Engineer: The target is a permuted papain-like amidase of the YaeF/YiiX C92 family, from Gammaproteobacteria: MNSLCRWALTALLCMGLAITAYEGRQPQALPTLPGQRLSPSSLAVGDWLFRLGTSTDSRIVEQVSGSRFSHVGMVVATTPTVLIVHATTDDDPAHPNQVLLTPLDEFLKPDMARHFAVARPTFLNPEQKERIAQYLKSTLGRTFVLEPRDKPHLYCTTLLAEAIATQLPSFAPRWTSLDVPVFRGDYLFPQAFADYPGLEWIYRQ

The starting binder is a nanobody, numbered sequentially: QVQLVESGGGLVQAGGSLRLSCAASGFTFSSAFAAWYRQAPGKEREWVAAIYNRRNYIKYADSVKGRFTISRDNAKNTVYLQMNSLKPEDTAVYYCYVINRGDYWGQGTQVTVSA

A model of the two together, with the target as the first chain:
């Protein structure tokens, strides 16, 4: 009893200090870390870009749920610049709630991506990756729809799963059952992609 | 169906200028990603310039920076490439490339720069 109370008080105090320090620093313009950034030349068509949103509440919820990422897109071109296709809500205020084509430097802007990672699926060959990229480009402008598996849906993970399935019908990332207010049913989280076997990690952290 | 028609190619002396046009039908450039590519004989196709309607996102290949300018006219549904201070090395077939609900290539227009 007394040891558990001391541990609980110590944990609460440490969390409070960490949250306060984090919140006090997060609103400022984030400086670019020199020399340690992802090189765009290391990216290839078919690479998966994961990001974690900048909301403190999103971070806490995702740590509790075990998810490290809130969003995922796929590289569809590397010239003239790296271009990503993703189904999203607010990346472009002029084009909300739809499938977008987004340059890498805008996809990873500090106000959209607190943390990011890049994975390369090794279970797809270059021709399959090109066909998946062509499929994704054809979906630009389709409406973002966050609904459970048994209803019409189109969000970041389900878009990529749909596209990959055109080349690999056995592609089966794990769906997660939720039973909370507003979100009842099976949903596909970015972590299901990050946990998928056969990934080469190009960049992580 | 989407069609892209390039025009404005031709023969010009080194140091001269040309303006290429890419007219689109079947979609609107206002939300499109557009680029110019070129292919010289015996070489691979290479990127030249790109424009995307978000926040004046414009990029150039190093070999053409300061000489070429990409622009768009949404009313005419057309993308342009203004090519100044042309060099013999710029001799190629120039292709328009557009991403908007799919990706599309034009048929190409020949640019020849004589010494």
């Amino acid at each position: 009893m007394n040891s558990l109370c001391r541990w609980a008080l110590t944990a609460l105090l440490c969390m409070g200090l960490a949250i306060t320090a984090y919140e006090g620093r997060q609103p400022q313009a984030l400086p670019t870390l020199p020399g340690q950034r992802l090189s765009p030349s290391s990216l290839a068509v078919g690479d998966w870009l994961f990001r974690l949103g900048t909301s403190t509440d999103s971070r806490i919820v995702e740590q509790v749920s075990g998810s490290r990422f809130s969003h995922v897109g796929m590289v569809v071109a590397t010239t003239p610049t790296v271009l990503i296709v993703h189904a999203t809500t607010d990346d472009d205020p002029a084009h909300p709630n739809q499938v977008l084509l987004t340059p890498l430097d805008e996809f990873l802007k500090p106000d959209m991506a607190r943390h990011f990672a890049v994975a390369r699926p090794t279970f797809l060959n270059p021709e399959q990756k090109e066909r998946i990229a062509q499929y994704l480009k054809s979906t630009l402008g389709r409406t973002f729809v966050l609904e459970p598996r048994d209803k019409p849906h189109l969000y970041c993970t389900t878009l990529l799963a749909e596209a990959i399935a055109t080349q690999l019908p056995s592609f089966a990332p794990r769906w997660t059952s939720l039973d909370v207010p507003v979100f009842r049913g099976d949903y596909l989280f970015p972590q299901a992609f990050a946990d998928y076997p056969g990934l080469e990690w190009i960049y992580r952290q | 169906q989407v069609q892209l028609v390039e025009s404005g190619g031709g023969l010009v002396q080194a140091g001269g200028s040309l303006r290429l046009s890419c007219a689109a039908s079947g979609f609107t450039f206002s939300s499109a990603f557009a680029a110019w590519y070129r292919q010289a004989p015996g070489k691979e196709r290479e990127w030249v310039a790109a424009i995307y309607n978000r926040r004046n996102y414009i990029k150039y290949a190093d070999s053409v920076k300061g000489r070429f300018t990409i622009s768009r006219d949404n009313a005419k549904n057309t993308v342009y490439l203004q090519m100044n201070s042309l060099k013999p090395e710029d001799t190629a077939v120039y292709y328009c490339y557009v991403i908007n609900r799919g990706d599309y290539w034009g048929q190409g227009t020949q640019v020849t720069v004589s010494a």

How does it sit?

Analyst: Every structure and binding effect here is computed, not measured. The binder's Phe33, Trp47, Ala50, Tyr52 and Ile99 cover a hydrophobic target patch around Pro80, Leu83 and Leu101. CDR2 reaches the target's Asp92 and Pro103, and CDR3 meets its Lys137.

Engineer: The binder's Asp103 hydrogen-bonds to the target's Gln134 and forms a salt bridge with Lys137. Would Asp103→Trp strengthen the grip?

Analyst: No, the predicted grip is far weaker, with no reliable pose. Losing the charge pairing, adding bulk, or both may be responsible.

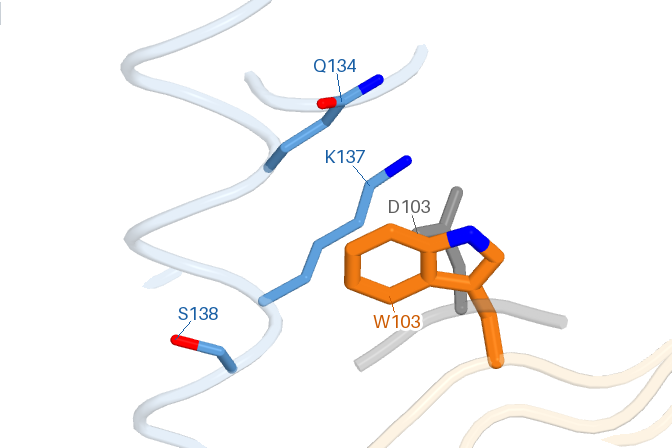
Asp103→Trp beside the target's Gln134 and Lys137, with the old side chain gray, the new orange and target residues blue. Dashes in these pictures mark polar contacts in a single prediction; the discussion ignores those that don't recur across predictions.

Engineer: Tyr57 hydrogen-bonds to the target's Thr81 and rests against Pro103. Does Tyr57→Trp bind better or worse?

Analyst: Better; predicted binding improves, making this the current lead. Tryptophan still touches both residues, reaches the target's Glu106 and hydrogen-bonds to Asp105 instead. Its larger ring probably spans this surface more fully.

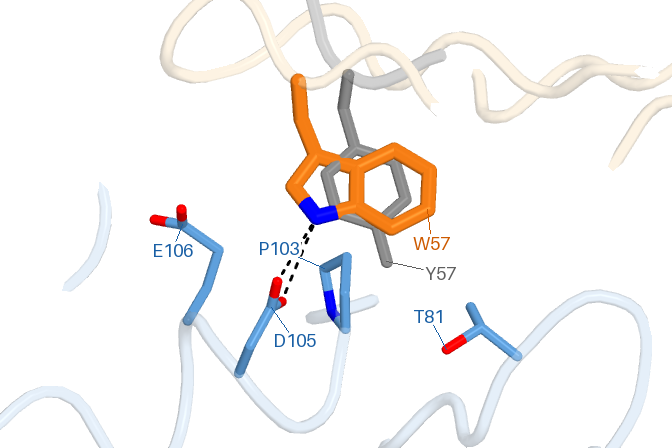
Tyr57→Trp with the target's Thr81, Pro103, Asp105 and Glu106.

Engineer: Tyr52 lies against the target's Leu101 and Pro103, Asn53 grazes His95, and Arg101 touches Leu140 and bonds to its backbone. Is binding lost with Tyr52→His + Asn53→Gln + Arg101→Lys?

Analyst: No, the model shows a gain, and all three carry forward. His52 retains tyrosine's hydrogen bond to the target's Leu101 backbone, Gln53 settles against His95, and Lys101 makes only faint contact. This mutant cannot apportion the credit.

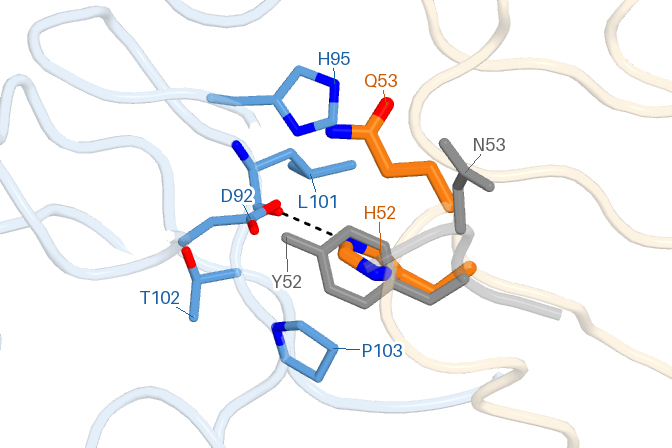
Tyr52→His + Asn53→Gln near the target's His95, Leu101 and Pro103.

Engineer: Gln53 touches the target's His95, Arg55 has no steady partner, and Gly102 bonds backbone to backbone with Lys137. Would Gln53→Leu + Arg55→Asn + Gly102→Asn tighten the hold?

Analyst: No, the predicted hold weakens sharply, and no dependable pose emerges. A side chain at 102 might crowd the target, but the edits are confounded.

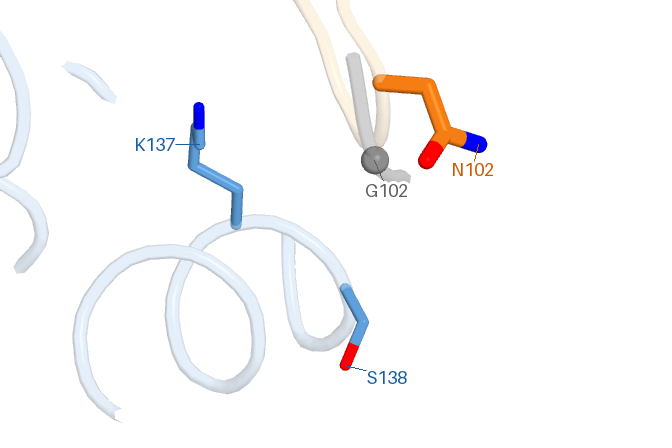
Gly102→Asn near the target's Lys137 and Ser138.

Engineer: Trp57 covers the target's Thr81 and Pro103 and bonds to Asp105. Is Trp57→His better or worse than the current lead?

Analyst: Worse; computed binding drops. Histidine keeps the Asp105 bond and touches Pro103 and Glu106, but leaves Thr81. That suggests ring coverage matters beyond the hydrogen bond.

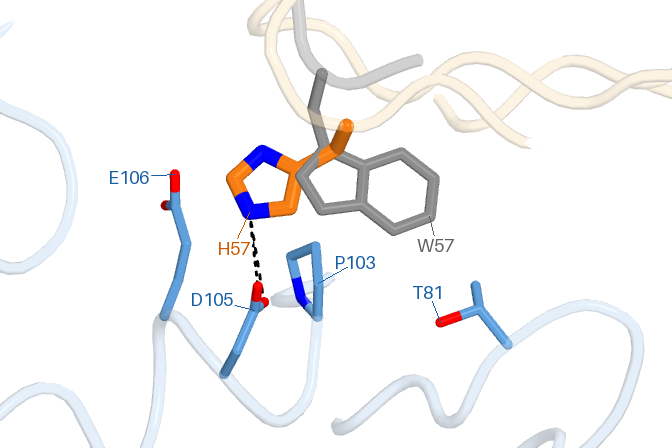
Trp57→His with the target's Thr81, Pro103 and Asp105.

Engineer: Phe33 sits on the target's Pro80, Leu83 and Leu101. Does Phe33→Leu cost binding?

Analyst: No, predicted binding rises, and this becomes the current lead. Leucine holds Pro80 and Leu83, while the binder's Tyr37 gains a hydrogen bond to Thr79 and Ala50 meets Pro80. A smaller hydrophobic residue may let its neighbours seat closer.

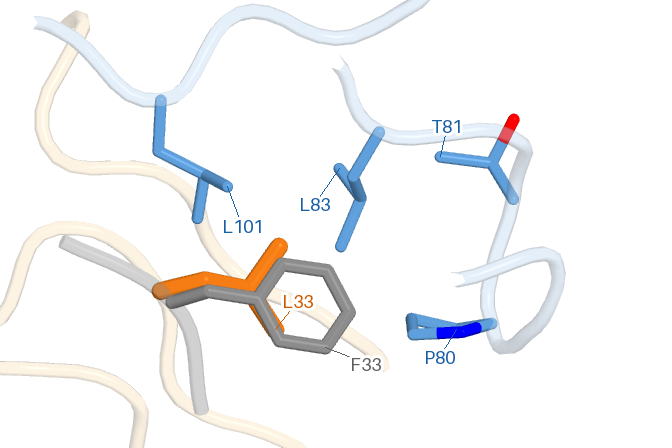
Phe33→Leu against the target's Pro80, Leu83 and Leu101.

Engineer: Tyr97 now only brushes the target's Lys137. Would Tyr97→Pro strengthen binding?

Analyst: No, it is predicted to be much weaker, without a trustworthy pose. So faint a contact hardly explains that; proline probably distorts the strand entering CDR3.

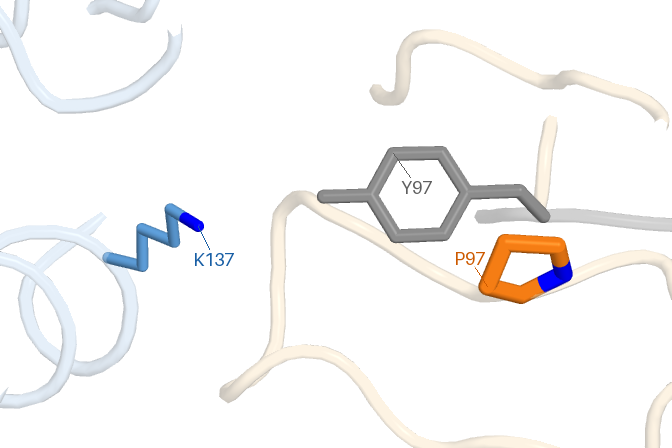
Tyr97→Pro near the target's Lys137.

Engineer: Ala35 skims the target's Pro80, while Gly102 and Asp103 hold Lys137. Should I expect better or worse from Ala35→Gly + Gly102→Arg + Asp103→Ile?

Analyst: Far worse; the prediction finds no convincing pose. Removing an acid and adding a positive charge beside the target's lysine is a plausible cause, though no edit is isolated.

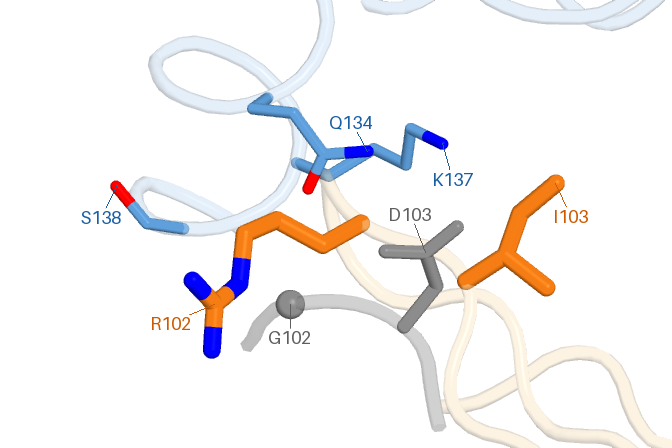
Gly102→Arg + Asp103→Ile, laid onto the earlier pose, by the target's Gln134 and Lys137.

Engineer: Gly102 has that backbone bond to the target's Lys137. Is binding lost with Gly102→Phe alone?

Analyst: Yes, modelled binding declines steeply. The pose shifts, phenylalanine lands on the target's Gln134, and the binder's Asp103 stops resting against Lys137. Every mutant replacing this glycine fares badly, suggesting little room for a side chain.

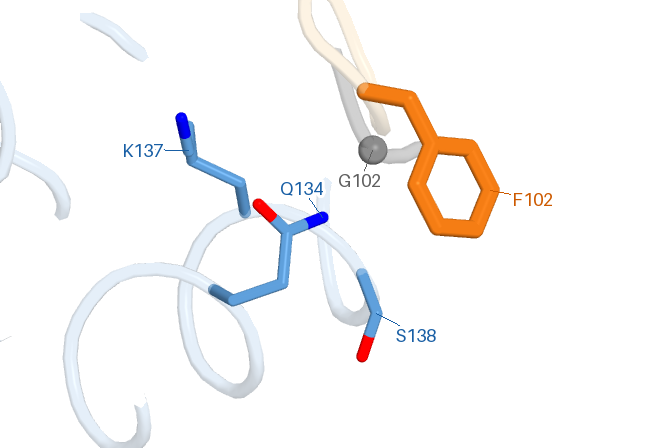
Gly102→Phe with the target's Gln134, Lys137 and Ser138.

Engineer: Ala50 touches the target's Pro80. Would Ala50→Val firm up the grip?

Analyst: Yes, it strengthens predicted binding and joins the current lead. Valine stays on Pro80, while the binder's Leu33 picks up Leu101 and Trp57 presses against Asp105. The extra methyl groups likely fill spare space.

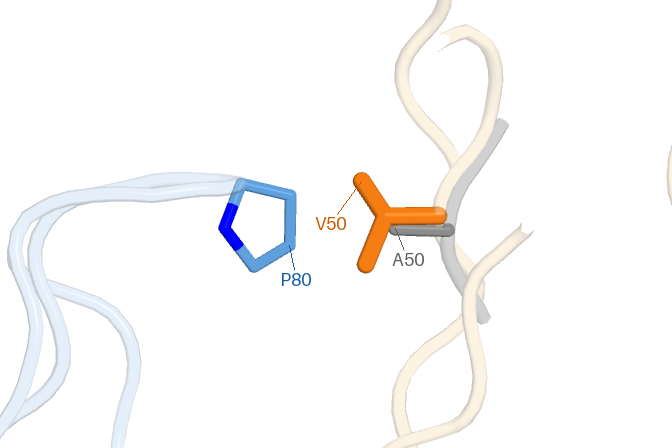
Ala50→Val against the target's Pro80.

Engineer: Ile99 lies against the target's Leu101 and Lys137. Does Ile99→Gln bind better or worse?

Analyst: Much worse, by prediction. Glutamine touches the same residues, and the binder's Gly102 loses its backbone bond. A polar amide probably suits neither the leucine nor lysine's hydrocarbon stem.

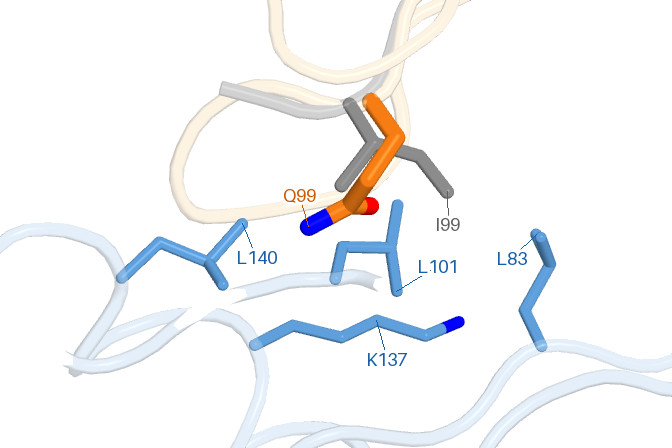
Ile99→Gln among the target's Leu83, Leu101 and Lys137.

Engineer: Tyr97 grazes the target's Pro80 and Lys137. Does binding suffer with Tyr97→Phe?

Analyst: No, computed binding is preserved, though the current lead stays. Phenylalanine just brushes Pro80, so the hydroxyl seems dispensable. Gly102's backbone bond disappears here too, so that loss alone is unlikely to explain the glutamine result.

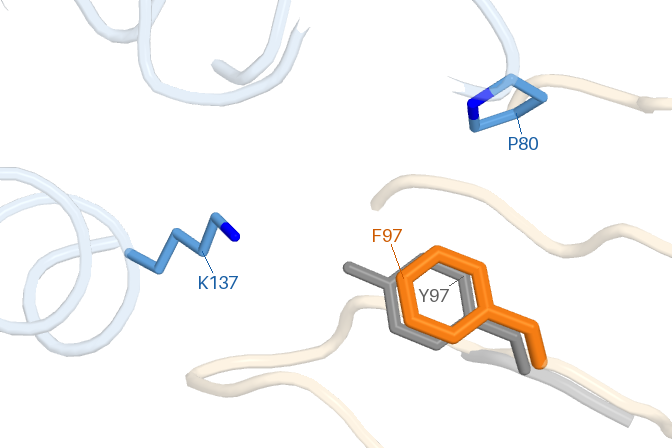
Tyr97→Phe near the target's Pro80 and Lys137.

Engineer: Back to Ile99, on the target's Leu101 and Lys137. Would Ile99→Val strengthen the hold?

Analyst: No, predicted binding stays roughly where it is, so isoleucine remains. Valine keeps both contacts, apparently supplying enough hydrophobic surface with one carbon fewer.

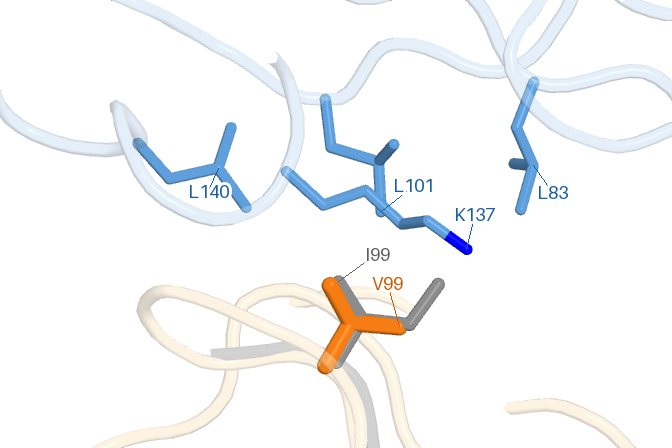
Ile99→Val with the target's Leu101 and Lys137.

Engineer: Ala32 touches the target's Leu101. Is Ala32→Tyr an improvement or a setback?

Analyst: Neither; the model puts it about level, and alanine stays. Tyrosine also reaches the target's Leu140 and bonds to its backbone, but Gly102's backbone bond goes. The added contacts bring no evident net gain.

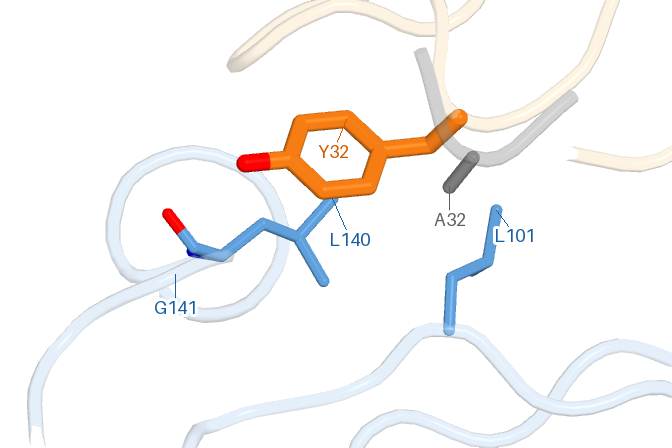
Ala32→Tyr by the target's Leu101, Leu140 and Gly141.

Engineer: Leu33 covers the target's Pro80, Leu83 and Leu101. Is binding lost with Leu33→Thr?

Analyst: Yes, predicted binding declines, despite new hydrogen bonds from the binder's Gln53. Threonine scarcely reaches Leu101 and leaves the others. It seems too short and polar here, whereas phenylalanine may be too bulky.

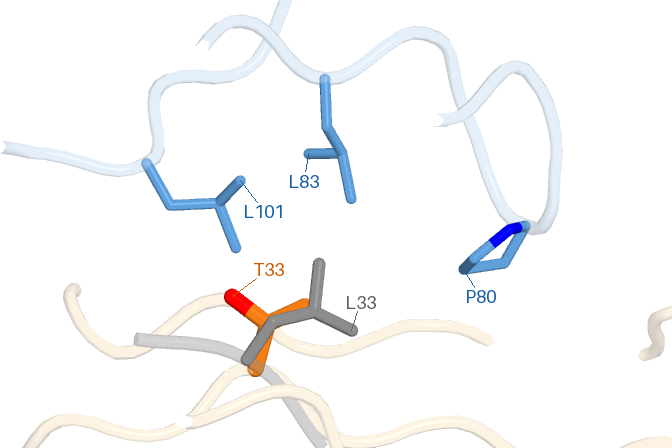
Leu33→Thr facing the target's Pro80, Leu83 and Leu101.

Engineer: His52 bonds to the target's Leu101 backbone and touches Pro103. Would reverting with His52→Tyr tighten the grip?

Analyst: No, the modelled grip weakens. Tyrosine keeps those contacts and adds packing on Leu101, but the binder's Ala32 loses Leu101 and Arg54 loses packing on Glu106. The larger ring may displace its neighbours.

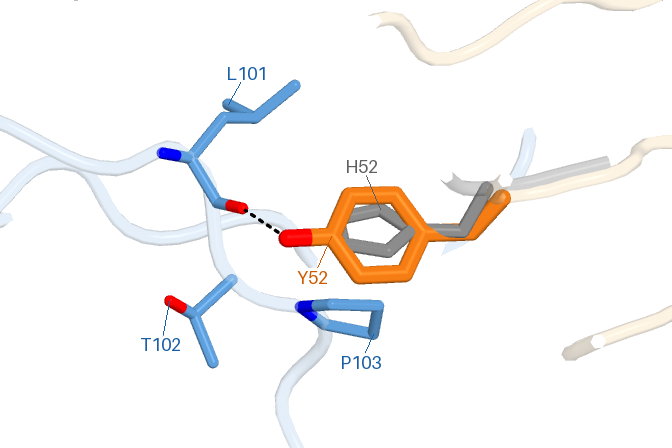
His52→Tyr along the target's Leu101, Thr102 and Pro103.

Engineer: With Ile99 still on the target's Leu101 and Lys137, is Ile99→Leu better or worse?

Analyst: Neither; predicted binding is about the same, and isoleucine is kept. Leucine touches both residues, though Gly102's backbone bond lapses. Hydrophobic character appears to matter more than exact shape.

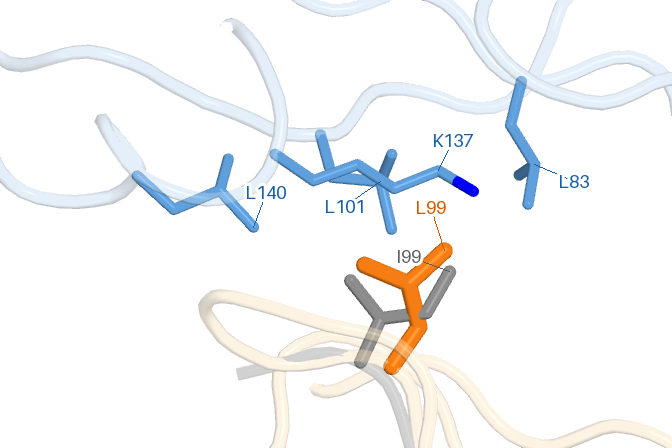
Ile99→Leu among the target's Leu83, Leu101 and Lys137.

Engineer: Which design is best overall?

Analyst: The one carrying Phe33→Leu + Ala50→Val + Tyr52→His + Asn53→Gln + Tyr57→Trp + Arg101→Lys, predicted to bind far better than the start, with a confidently modelled interface: QVQLVESGGGLVQAGGSLRLSCAASGFTFSSALAAWYRQAPGKEREWVAVIHQRRNWIKYADSVKGRFTISRDNAKNTVYLQMNSLKPEDTAVYYCYVINKGDYWGQGTQVTVSA

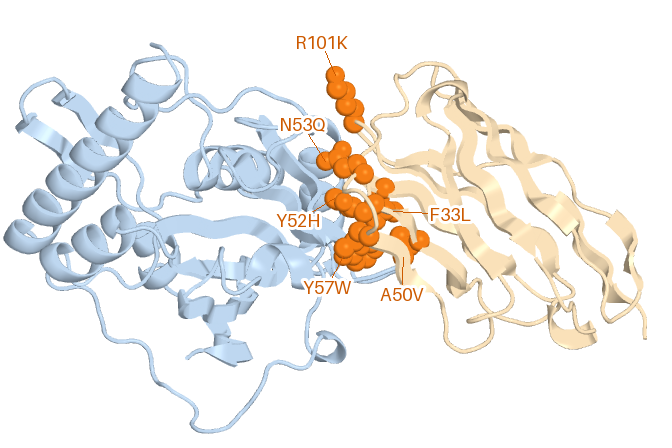
The final complex, with the target pale blue, the binder pale orange and side chains that differ from the start as orange spheres.

Engineer: What does this target want from a binder?

Analyst: The predictions favor moderately sized aliphatic side chains over its Pro80, Leu83 and Leu101 patch: leucine at binder position 33, valine at 50, and isoleucine, valine or leucine at 99. The binder's Tyr37 and Trp47 add hydrogen bonds at the target's Thr79 and Pro80.

Around the target's Pro103, they favor compact histidine at 52 and broad tryptophan at 57. The binder's Arg54 and Lys59 pair with the target's Glu106 and Asp105, though neither is varied. Beside the target's Lys137, they favor keeping the binder's Gly102 and acidic Asp103.

They disfavor polar replacements at 33 or 99, bulk at 102 or 103, and proline at 97, where either tyrosine or phenylalanine serves.